Side-chain swaps in a minibinder against an Acinetobacter baumannii TonB family protein

Target, an energy transducer TonB family protein from Acinetobacter baumannii: ETDKREMPPNLKGKELPKINIIDGDLEGYDRVITISAEANERGIITRAKIIKSSGIDKLDNKILIAIKKASFYPYQENGIYYPIRFTQPMDLKLSR

Starting minibinder and first template: MELVVILRFKLPGVEAVTVEVYKRKGGVYYEVYYRAKNSDELQHFYPLFVFVSDGEEEEEAEEELVRVKAEVEDDDTVRLEFRFREV

The predicted pose of the binder on its target:
């Protein structure tokens, strides 16, 4: 819808995703991944996609699955509920 | 070797950010709070992509499996850094 709100600052998470990434998932290299997601007026994630791949399909999918399980409390302005959208870059590094 | 995950968010007007870490069943959890310019209230910052230790055990996590650091960078950016201890 045309009235999506971009990552409003007072948005509150409802369901906390459990993301289990271990160092082996990076296959020996630092990785960067960027995702985009949308949630409807009820705070339910309706779309998630990879904007920039980590280079590892299995890792990409693990992250997408976790994102799709997250949810927000409904976001409102002046009593009107809006869908929201966000883009999230992530740096994944091996510390030596 | 440690896994480090870094997330960055734009929060216009952010002045300060803090993180609280909790141990409970299922792993180590955390909450992030921030204060914006012209506000005296801390607000809950939602890092949608929260990374928690794998805690399939019924028992509380025995030690700090993940450390979370939050800081404000130039250009209204909050940086969250998650460090996972090697097993």
């Amino acid at each position: 819808e045309t009235d999506k709100r971009e990552m409003p600052p007072n948005l509150k998470g409802k369901e906390l995703p459990k993301i289990n990434i271990i160092d082996g998932d990076l296959e020996g290299y630092d990785r960067v991944i960027t995702i985009s997601a949308e949630a409807n007026e009820r705070g339910i994630i309706t779309r998630a996609k990879i904007i920039k791949s980590s280079g590892i399909d299995k890792l990409d999918n693990k992250i997408l699955i976790a994102i799709k399980k997250a949810s927000f409390y409904p976001y409102q302005e002046n009593g009107i509920y809006y869908p929201i959208r966000f883009t999230q870059p992530m740096d994944l590094k091996l510390s030596r | 070797m440690e896994l480090v995950v870094i997330l960055r968010f734009k929060l216009p007007g952010v002045e300060a950010v803090t993180v609280e870490v909790y141990k409970r069943k299922g792993g180590v959890y955390y909450e992030v709070y921030y204060r914006a310019k012209n506000s005296d209230e801390l607000q809950h910052f939602y890092p949608l992509f929260v990374f928690v230790s794998d805690g399939e055990e019924e028992e509380e996590a025995e030690e700090e499996l993940v450390r979370v650091k939050a800081e404000v960078e130039d250009d209204d950016t909050v940086r969250l850094e998650f460090r996972f201890r090697e097993v």

All structures here, and all calls on whether a swap strengthens, weakens or preserves binding, are computed rather than measured.

Step 1. Quick pass on Leu7Gln with Phe51Leu: predicted to hurt binding. Gln7 keeps the leucine's contacts with target Gln88 and Met90. Binder Phe51 rests against target Ile19 and Met90, whereas the smaller Leu51 only grazes Pro17 and Ile19, and nearby binder loop residues lose contacts too. Looser hydrophobic packing is a plausible cause, though the two swaps are not separated.

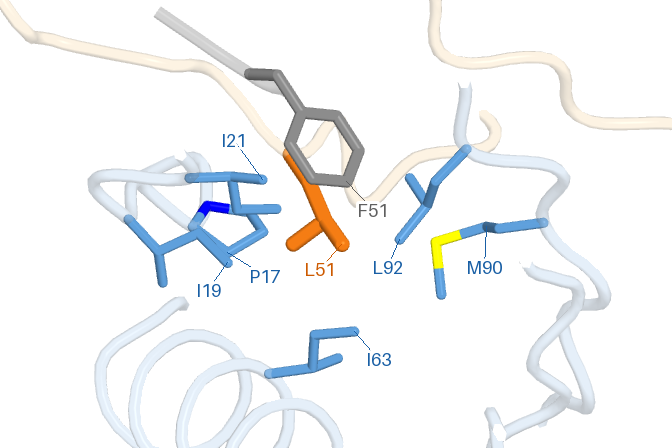
Phe51Leu, with the old side chain gray, the new one orange, and target residues including Pro17, Ile19 and Met90 blue. These views use one predicted model apiece and draw its polar contacts as dashes; the description keeps to bonds found in a majority of the models.

Step 2. In the model, Ile6Lys with Tyr46Lys leaves the binder holding the target far less tightly. Lys6 keeps the backbone hydrogen bond to target Asp91 and still lies against Asp91 and Lys93, but now brings a positive charge close to that lysine. Binder position 46 trades target Leu11 for Lys12. Putting charge in place of isoleucine may be costly, although either swap could contribute.

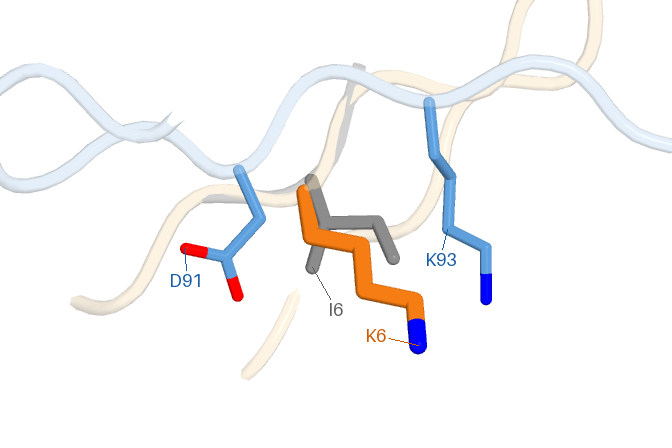
Ile6Lys beside target Asp91 and Lys93.

Step 3. Against the target, Phe51Tyr makes for a worse predicted binder. Tyr51 forms backbone hydrogen bonds with target Pro17 and Ile19 and leans on Lys18, giving up the phenylalanine's packing against Ile19 and Met90. Binder Val50 and Val52 also lose their contacts with target Leu16 and Lys18. The added hydroxyl may suit the nonpolar site poorly and shift the loop.

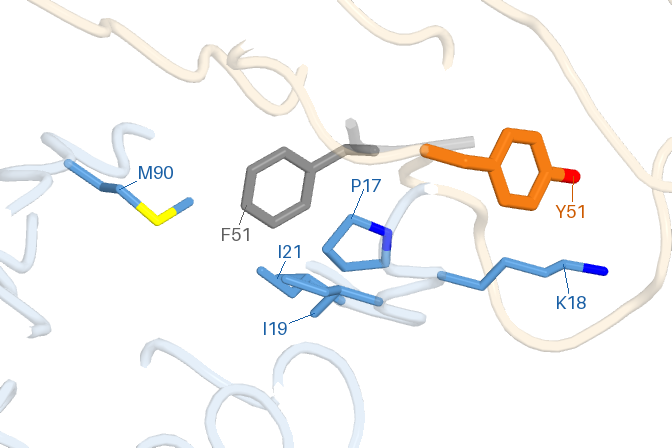
Phe51Tyr with target Pro17, Lys18, Ile19 and Met90.

Step 4. Quick pass on Phe49Gln: seems to hurt modelled binding. Binder Phe49 reaches from its loop into a largely hydrophobic patch formed by target Ile19, Ile35, Ile67, Phe86, Gln88 and Met90. Gln49 leaves that patch and meets only target Leu16. A polar amide is probably a poor substitute for the ring on this surface.

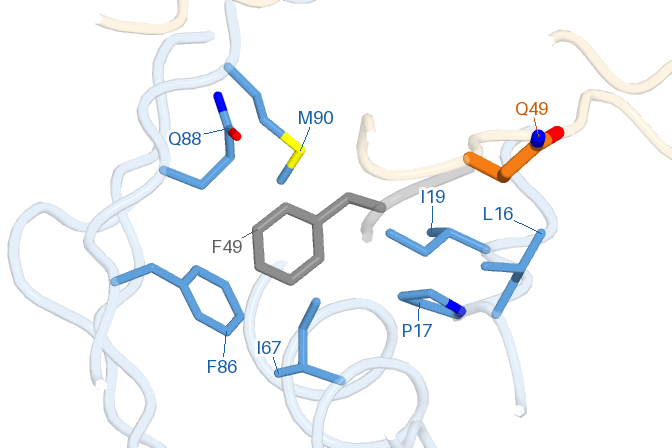
Phe49Gln among target Leu16, Ile19, Ile67, Phe86 and Met90.

Step 5. Phe9Tyr with Phe51Tyr is expected to leave the binder gripping the target less tightly. Binder position 9 moves from target Met7 to Gln88, and neighbouring binder Arg8 loses its backbone hydrogen bond to Gln88. Tyr51 again exchanges packing against target Ile19 and Met90 for backbone bonds, now lying against Leu16 and Lys18. Since Phe51Tyr is unfavorable alone, the effect of Tyr9 stays unclear.

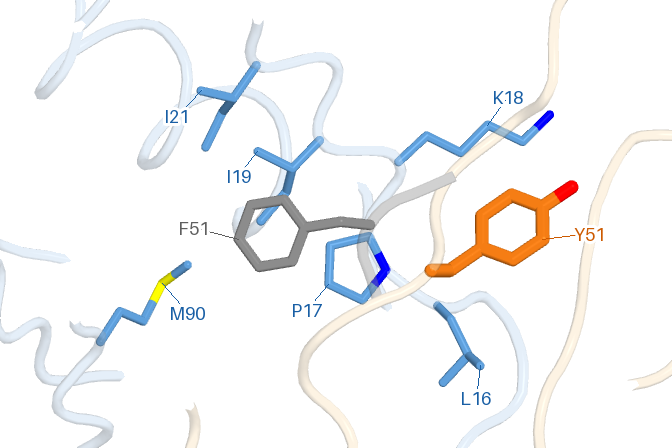
Phe51Tyr with target Leu16, Pro17, Lys18, Ile19 and Met90.

Step 6. Against the target, Leu3Tyr with Leu7Gln makes for a far worse binder in the prediction. In the template's first strand, Leu3 nestles against target Ile21, Ile22 and Leu26, and Leu7 against Gln88 and Met90. The variant cannot be placed reliably, so its contacts are unknown. Replacing both leucines with more polar side chains may undermine the strand's hydrophobic support.

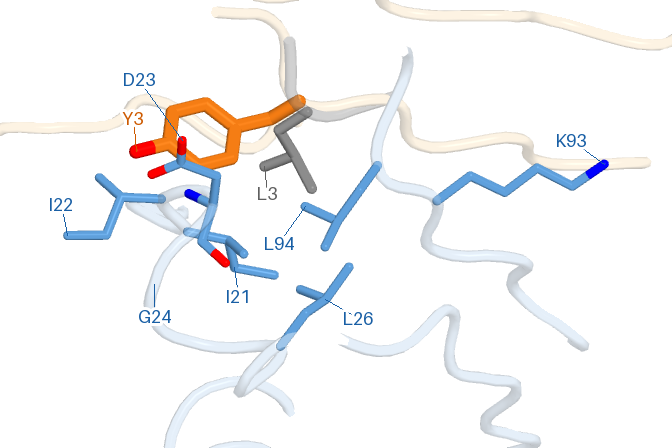
Leu3Tyr, laid onto the template's pose, near target Ile21, Ile22 and Leu26.

Step 7. Quick pass on Leu3Met: computed to be roughly binding-neutral. Met3 still touches target Ile21 but not Ile22 or Leu26. A flexible hydrophobic side chain seems sufficient here, even without all of the leucine's contacts. The swap is not carried forward.

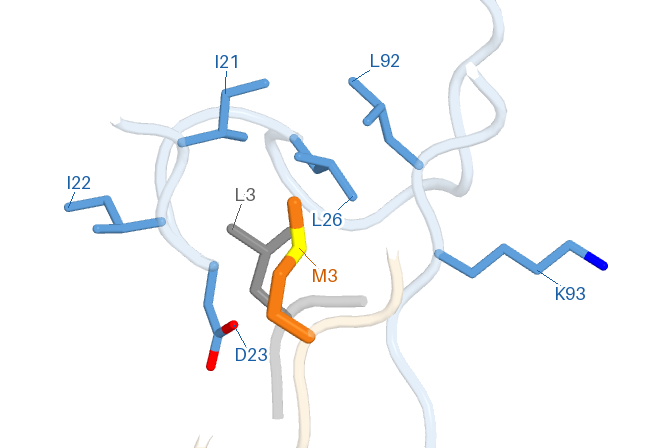
Leu3Met near target Ile21, Ile22 and Leu26.

Step 8. By prediction, Ile6Asp with Tyr46Val leaves the binder attached far less tightly. The template has Ile6 against target Asp91 and Lys93, and Tyr46 against target Leu11, but no trustworthy arrangement emerges for the variant. Aspartate is a poor strand former and could repel target Asp91. The share owed to Val46 is unknown.

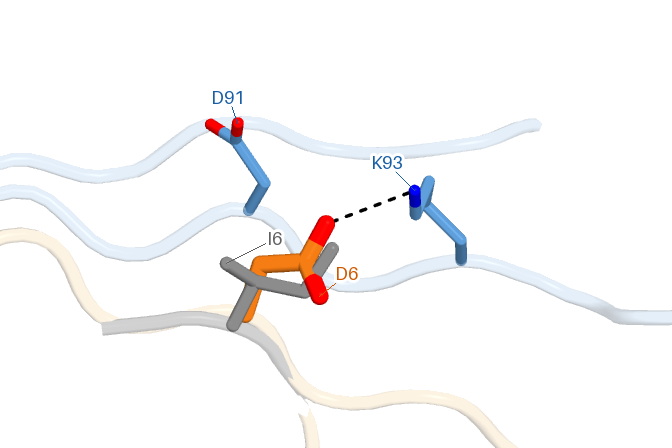
Ile6Asp beside target Asp91 and Lys93.

Step 9. Against the target, Ile6Arg makes for a far worse modelled binder. The complex is too uncertain to show whether the backbone bond to target Asp91, or the packing against Asp91 and Lys93, survives. This swap isolates binder position 6, and it agrees with the lysine and aspartate variants. The likely reading is that uncharged, beta-branched isoleucine steadies the pairing strand, while a charge of either sign finds a like charge across the interface.

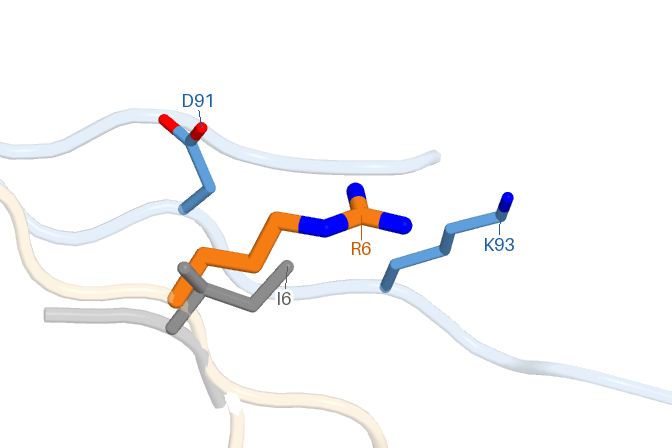
Ile6Arg beside target Asp91 and Lys93.

Step 10. Quick pass on Phe51Ser: expected to hurt binding. Ser51 makes a backbone hydrogen bond with target Pro17 but does not replace the ring's packing against Ile19 and Met90. Binder Phe49 also loses touch with target Phe86 and Gln88. Together with the leucine and tyrosine results, this suggests that a large, wholly nonpolar ring at 51 helps seat the surrounding loop.

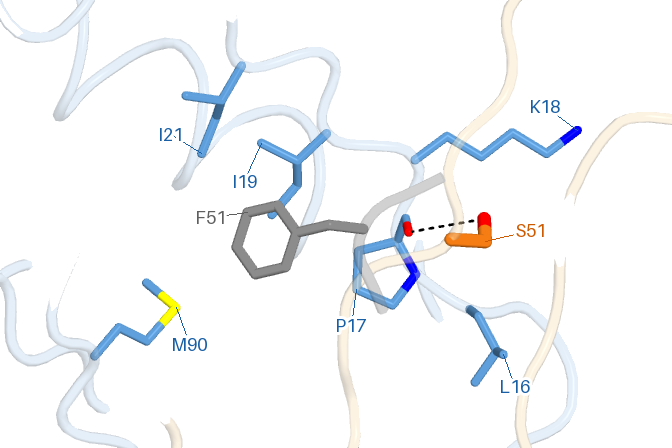
Phe51Ser with target Pro17, Ile19 and Met90.

Step 11. In the model, Phe49Met leaves the binder holding the target about as tightly. Met49 keeps target Ile19 and Gln88 and adds Pro17, while dropping Ile35, Ile67, Phe86 and Met90. The contrast with the similarly sized glutamine suggests that hydrophobic bulk matters more here than aromaticity. The template keeps Phe49.

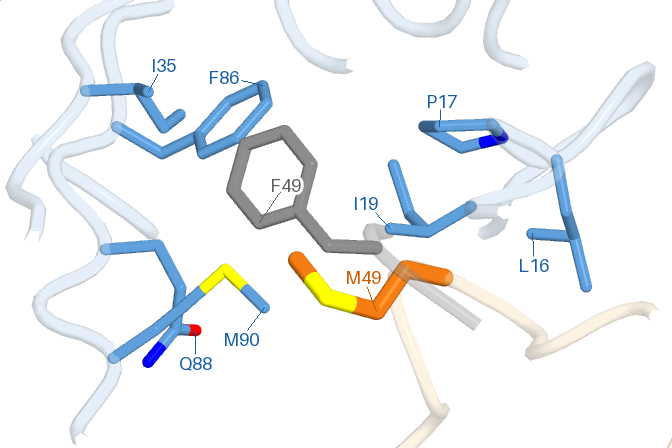
Phe49Met among target Pro17, Ile19, Ile35, Phe86, Gln88 and Met90.

Step 12. Against the target, Val4Ala with Leu7Val makes for a worse computed binder. Ala4 preserves the backbone bond with target Lys93, and Val7 still meets Gln88 and Met90. Elsewhere, binder Asp54 loses its hydrogen bond to target Asn20. The contacts at the swapped sites do not explain the result, though both swaps trim side chains on the pairing strand.

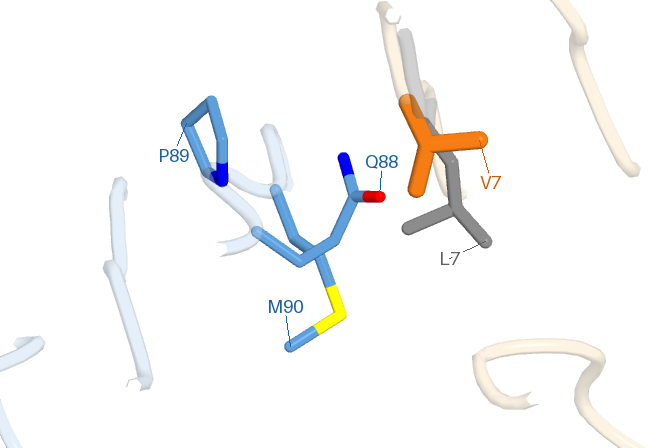
Leu7Val next to target Gln88, Pro89 and Met90.

Step 13. Quick pass on Arg83Tyr: seems about binding-neutral in the prediction. Arg83, on the binder's sixth strand, hydrogen-bonds to target Ser95, while Tyr83 finds no lasting partner. Binder Glu62 and Glu63 gain contact with target Ile22 as other contacts lapse, including binder Asp54 with target Asn20. The arginine's bond appears dispensable. The template is still the starting design.

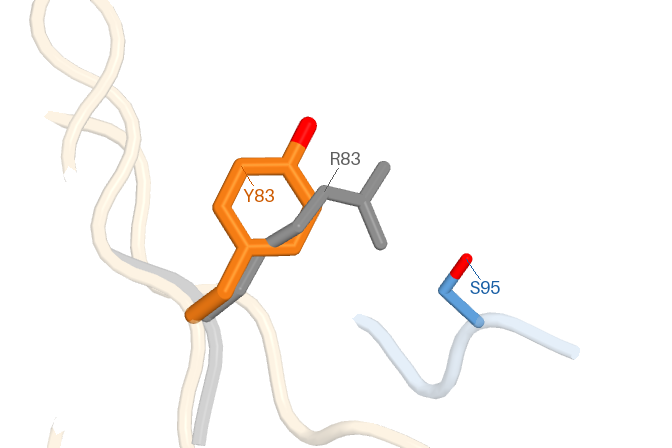
Arg83Tyr near target Ser95.

Step 14. Phe45Gln is predicted to leave the binder holding the target more tightly. Phe45, on the binder's fourth strand, has no persistent contact with the target, whereas Gln45 rests against target Pro9. Binder Val4 gains packing against target Lys93, and binder Phe49 loses target Phe86. The gain may come from the new contact or from a shift in the loop that follows position 45. This variant becomes the template.

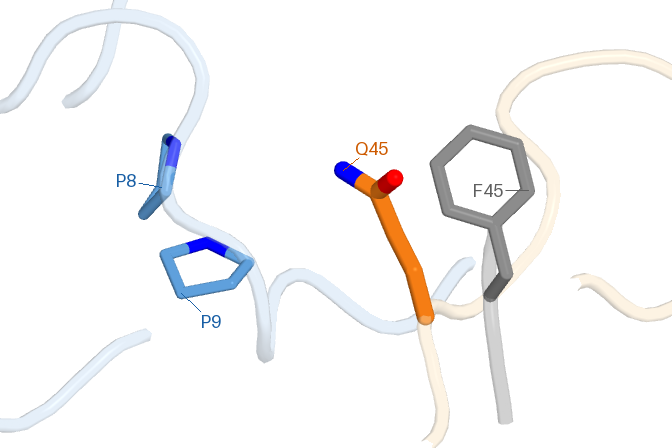
Phe45Gln near target Pro8 and Pro9.

Step 15. Against the target, Glu2Leu with Phe49Ala makes for a worse predicted binder than the new template. Leu2 keeps the backbone bond with target Ser95 and adds packing there. Ala49 touches only target Phe86, where the template's ring covers Pro17, Ile19, Gln88 and Met90, and binder Tyr46 and Leu48 lose contacts as well. Lost hydrophobic bulk at 49 would fit the earlier steps, but Leu2 is not tested alone.

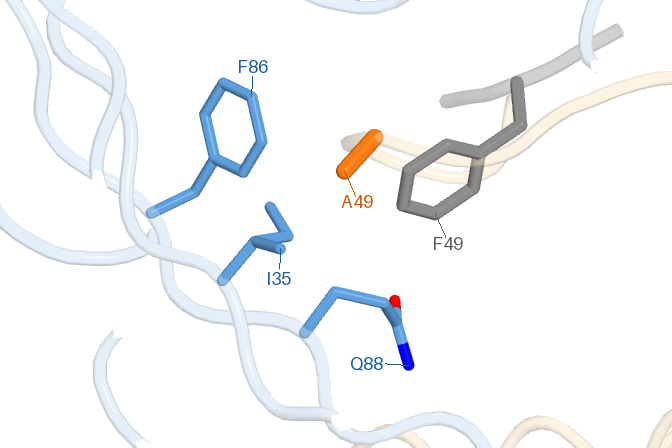
Phe49Ala, with the old binder laid onto the new pose, near target Ile35, Phe86 and Gln88.

Step 16. Quick pass on Met1Glu with Val50Ala: computed to help binding. Glu1 keeps target Leu94, loses Arg96 and sits near the like-charged Asp23. Ala50 keeps target Leu16 and the backbone bonds with Pro17 and Ile19, but releases Lys18, which now hydrogen-bonds to binder Tyr29. Binder Leu48 gains target Leu11, and binder Phe49 gains target Ile35. A smaller residue at 50 may let the loop settle, though neither swap can be credited alone. Both enter the template.

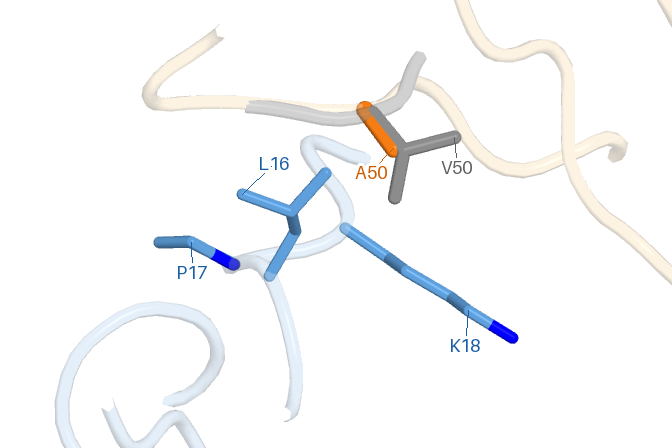
Val50Ala beside target Leu16, Pro17 and Lys18.

Step 17. In the model, Leu48Pro leaves the binder holding the target less tightly. Leu48 spans target Leu11, Phe72 and Phe86, while Pro48 reaches only Phe86. Binder Tyr46 and Phe51 come away from target Leu11 and Ile19, and binder Tyr29 loses its bond to target Lys18. Proline's short reach and constrained backbone probably disturb the whole loop.

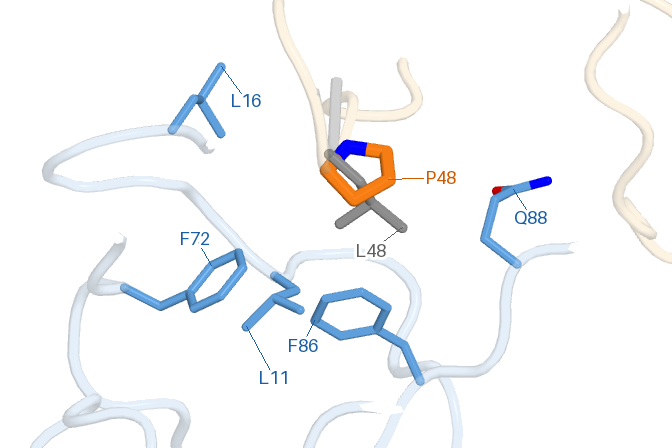
Leu48Pro among target Leu11, Phe72 and Phe86.

Step 18. Against the target, Phe49Lys with Val52Arg makes for a far worse predicted binder. In the template, Phe49 covers the hydrophobic patch, while Val52 lies against target Lys18 and Asn20 and shares a backbone bond with Ile19. The variant has no dependable placement from which to read contacts. A charge in the patch and another beside target Lys18 could each be at fault.

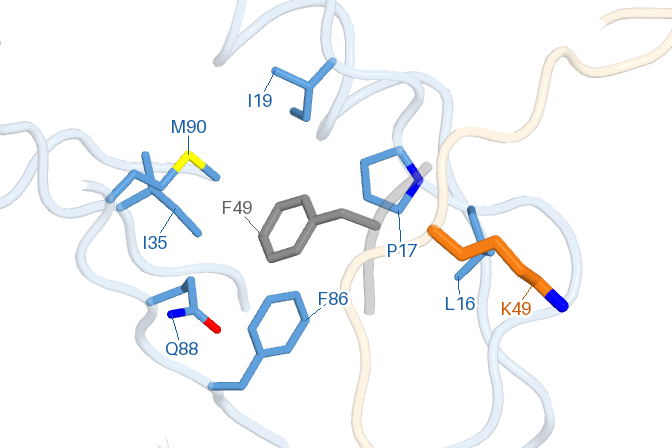
Phe49Lys, laid onto the template's pose, among target Ile19, Ile35, Phe86 and Met90.

The best design overall is the template from step 16, which carries Met1Glu, Phe45Gln and Val50Ala. It is predicted to bind far better than the starting design, and its interface is modelled with confidence.

Final sequence: EELVVILRFKLPGVEAVTVEVYKRKGGVYYEVYYRAKNSDELQHQYPLFAFVSDGEEEEEAEEELVRVKAEVEDDDTVRLEFRFREV

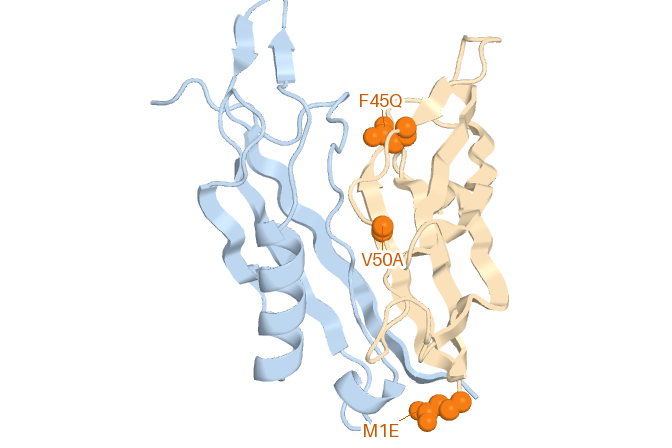
The whole final complex, with the target pale blue, the binder pale orange, and the side chains from Met1Glu, Phe45Gln and Val50Ala as orange spheres.

The predictions favor a binder that holds this target with a strand and a loop. The strand pairs through the backbones of binder Glu2, Val4 and Ile6 with target Ser95, Lys93 and Asp91, and binder Arg8 adds a salt bridge to Asp91. Binder position 6 does best with uncharged isoleucine, even though its target neighbours are charged. Position 3 accepts leucine or methionine against target Ile21. Leucine remains the safest choice at position 7, over target Gln88 and Met90, although its replacements appear only in paired swaps.

In the binder's loop, the predictions favor leucine at 48 against target Leu11, Phe72 and Phe86, a large hydrophobic residue such as phenylalanine or methionine at 49, and phenylalanine at 51 beside target Ile19. Binder positions 50 and 52 supply backbone bonds to the target stretch from Pro17 to Ile19, and alanine suffices at 50, at least alongside Glu1. Just before the loop, glutamine is preferred to phenylalanine at 45.

The changes to avoid in the binder are charge at 6, proline at 48, a polar residue at 49, and a smaller or hydroxyl-bearing residue at 51, with paired swaps also warning against alanine or lysine at 49. In these models, new backbone hydrogen bonds at 51 do not make up for the loop's lost hydrophobic packing.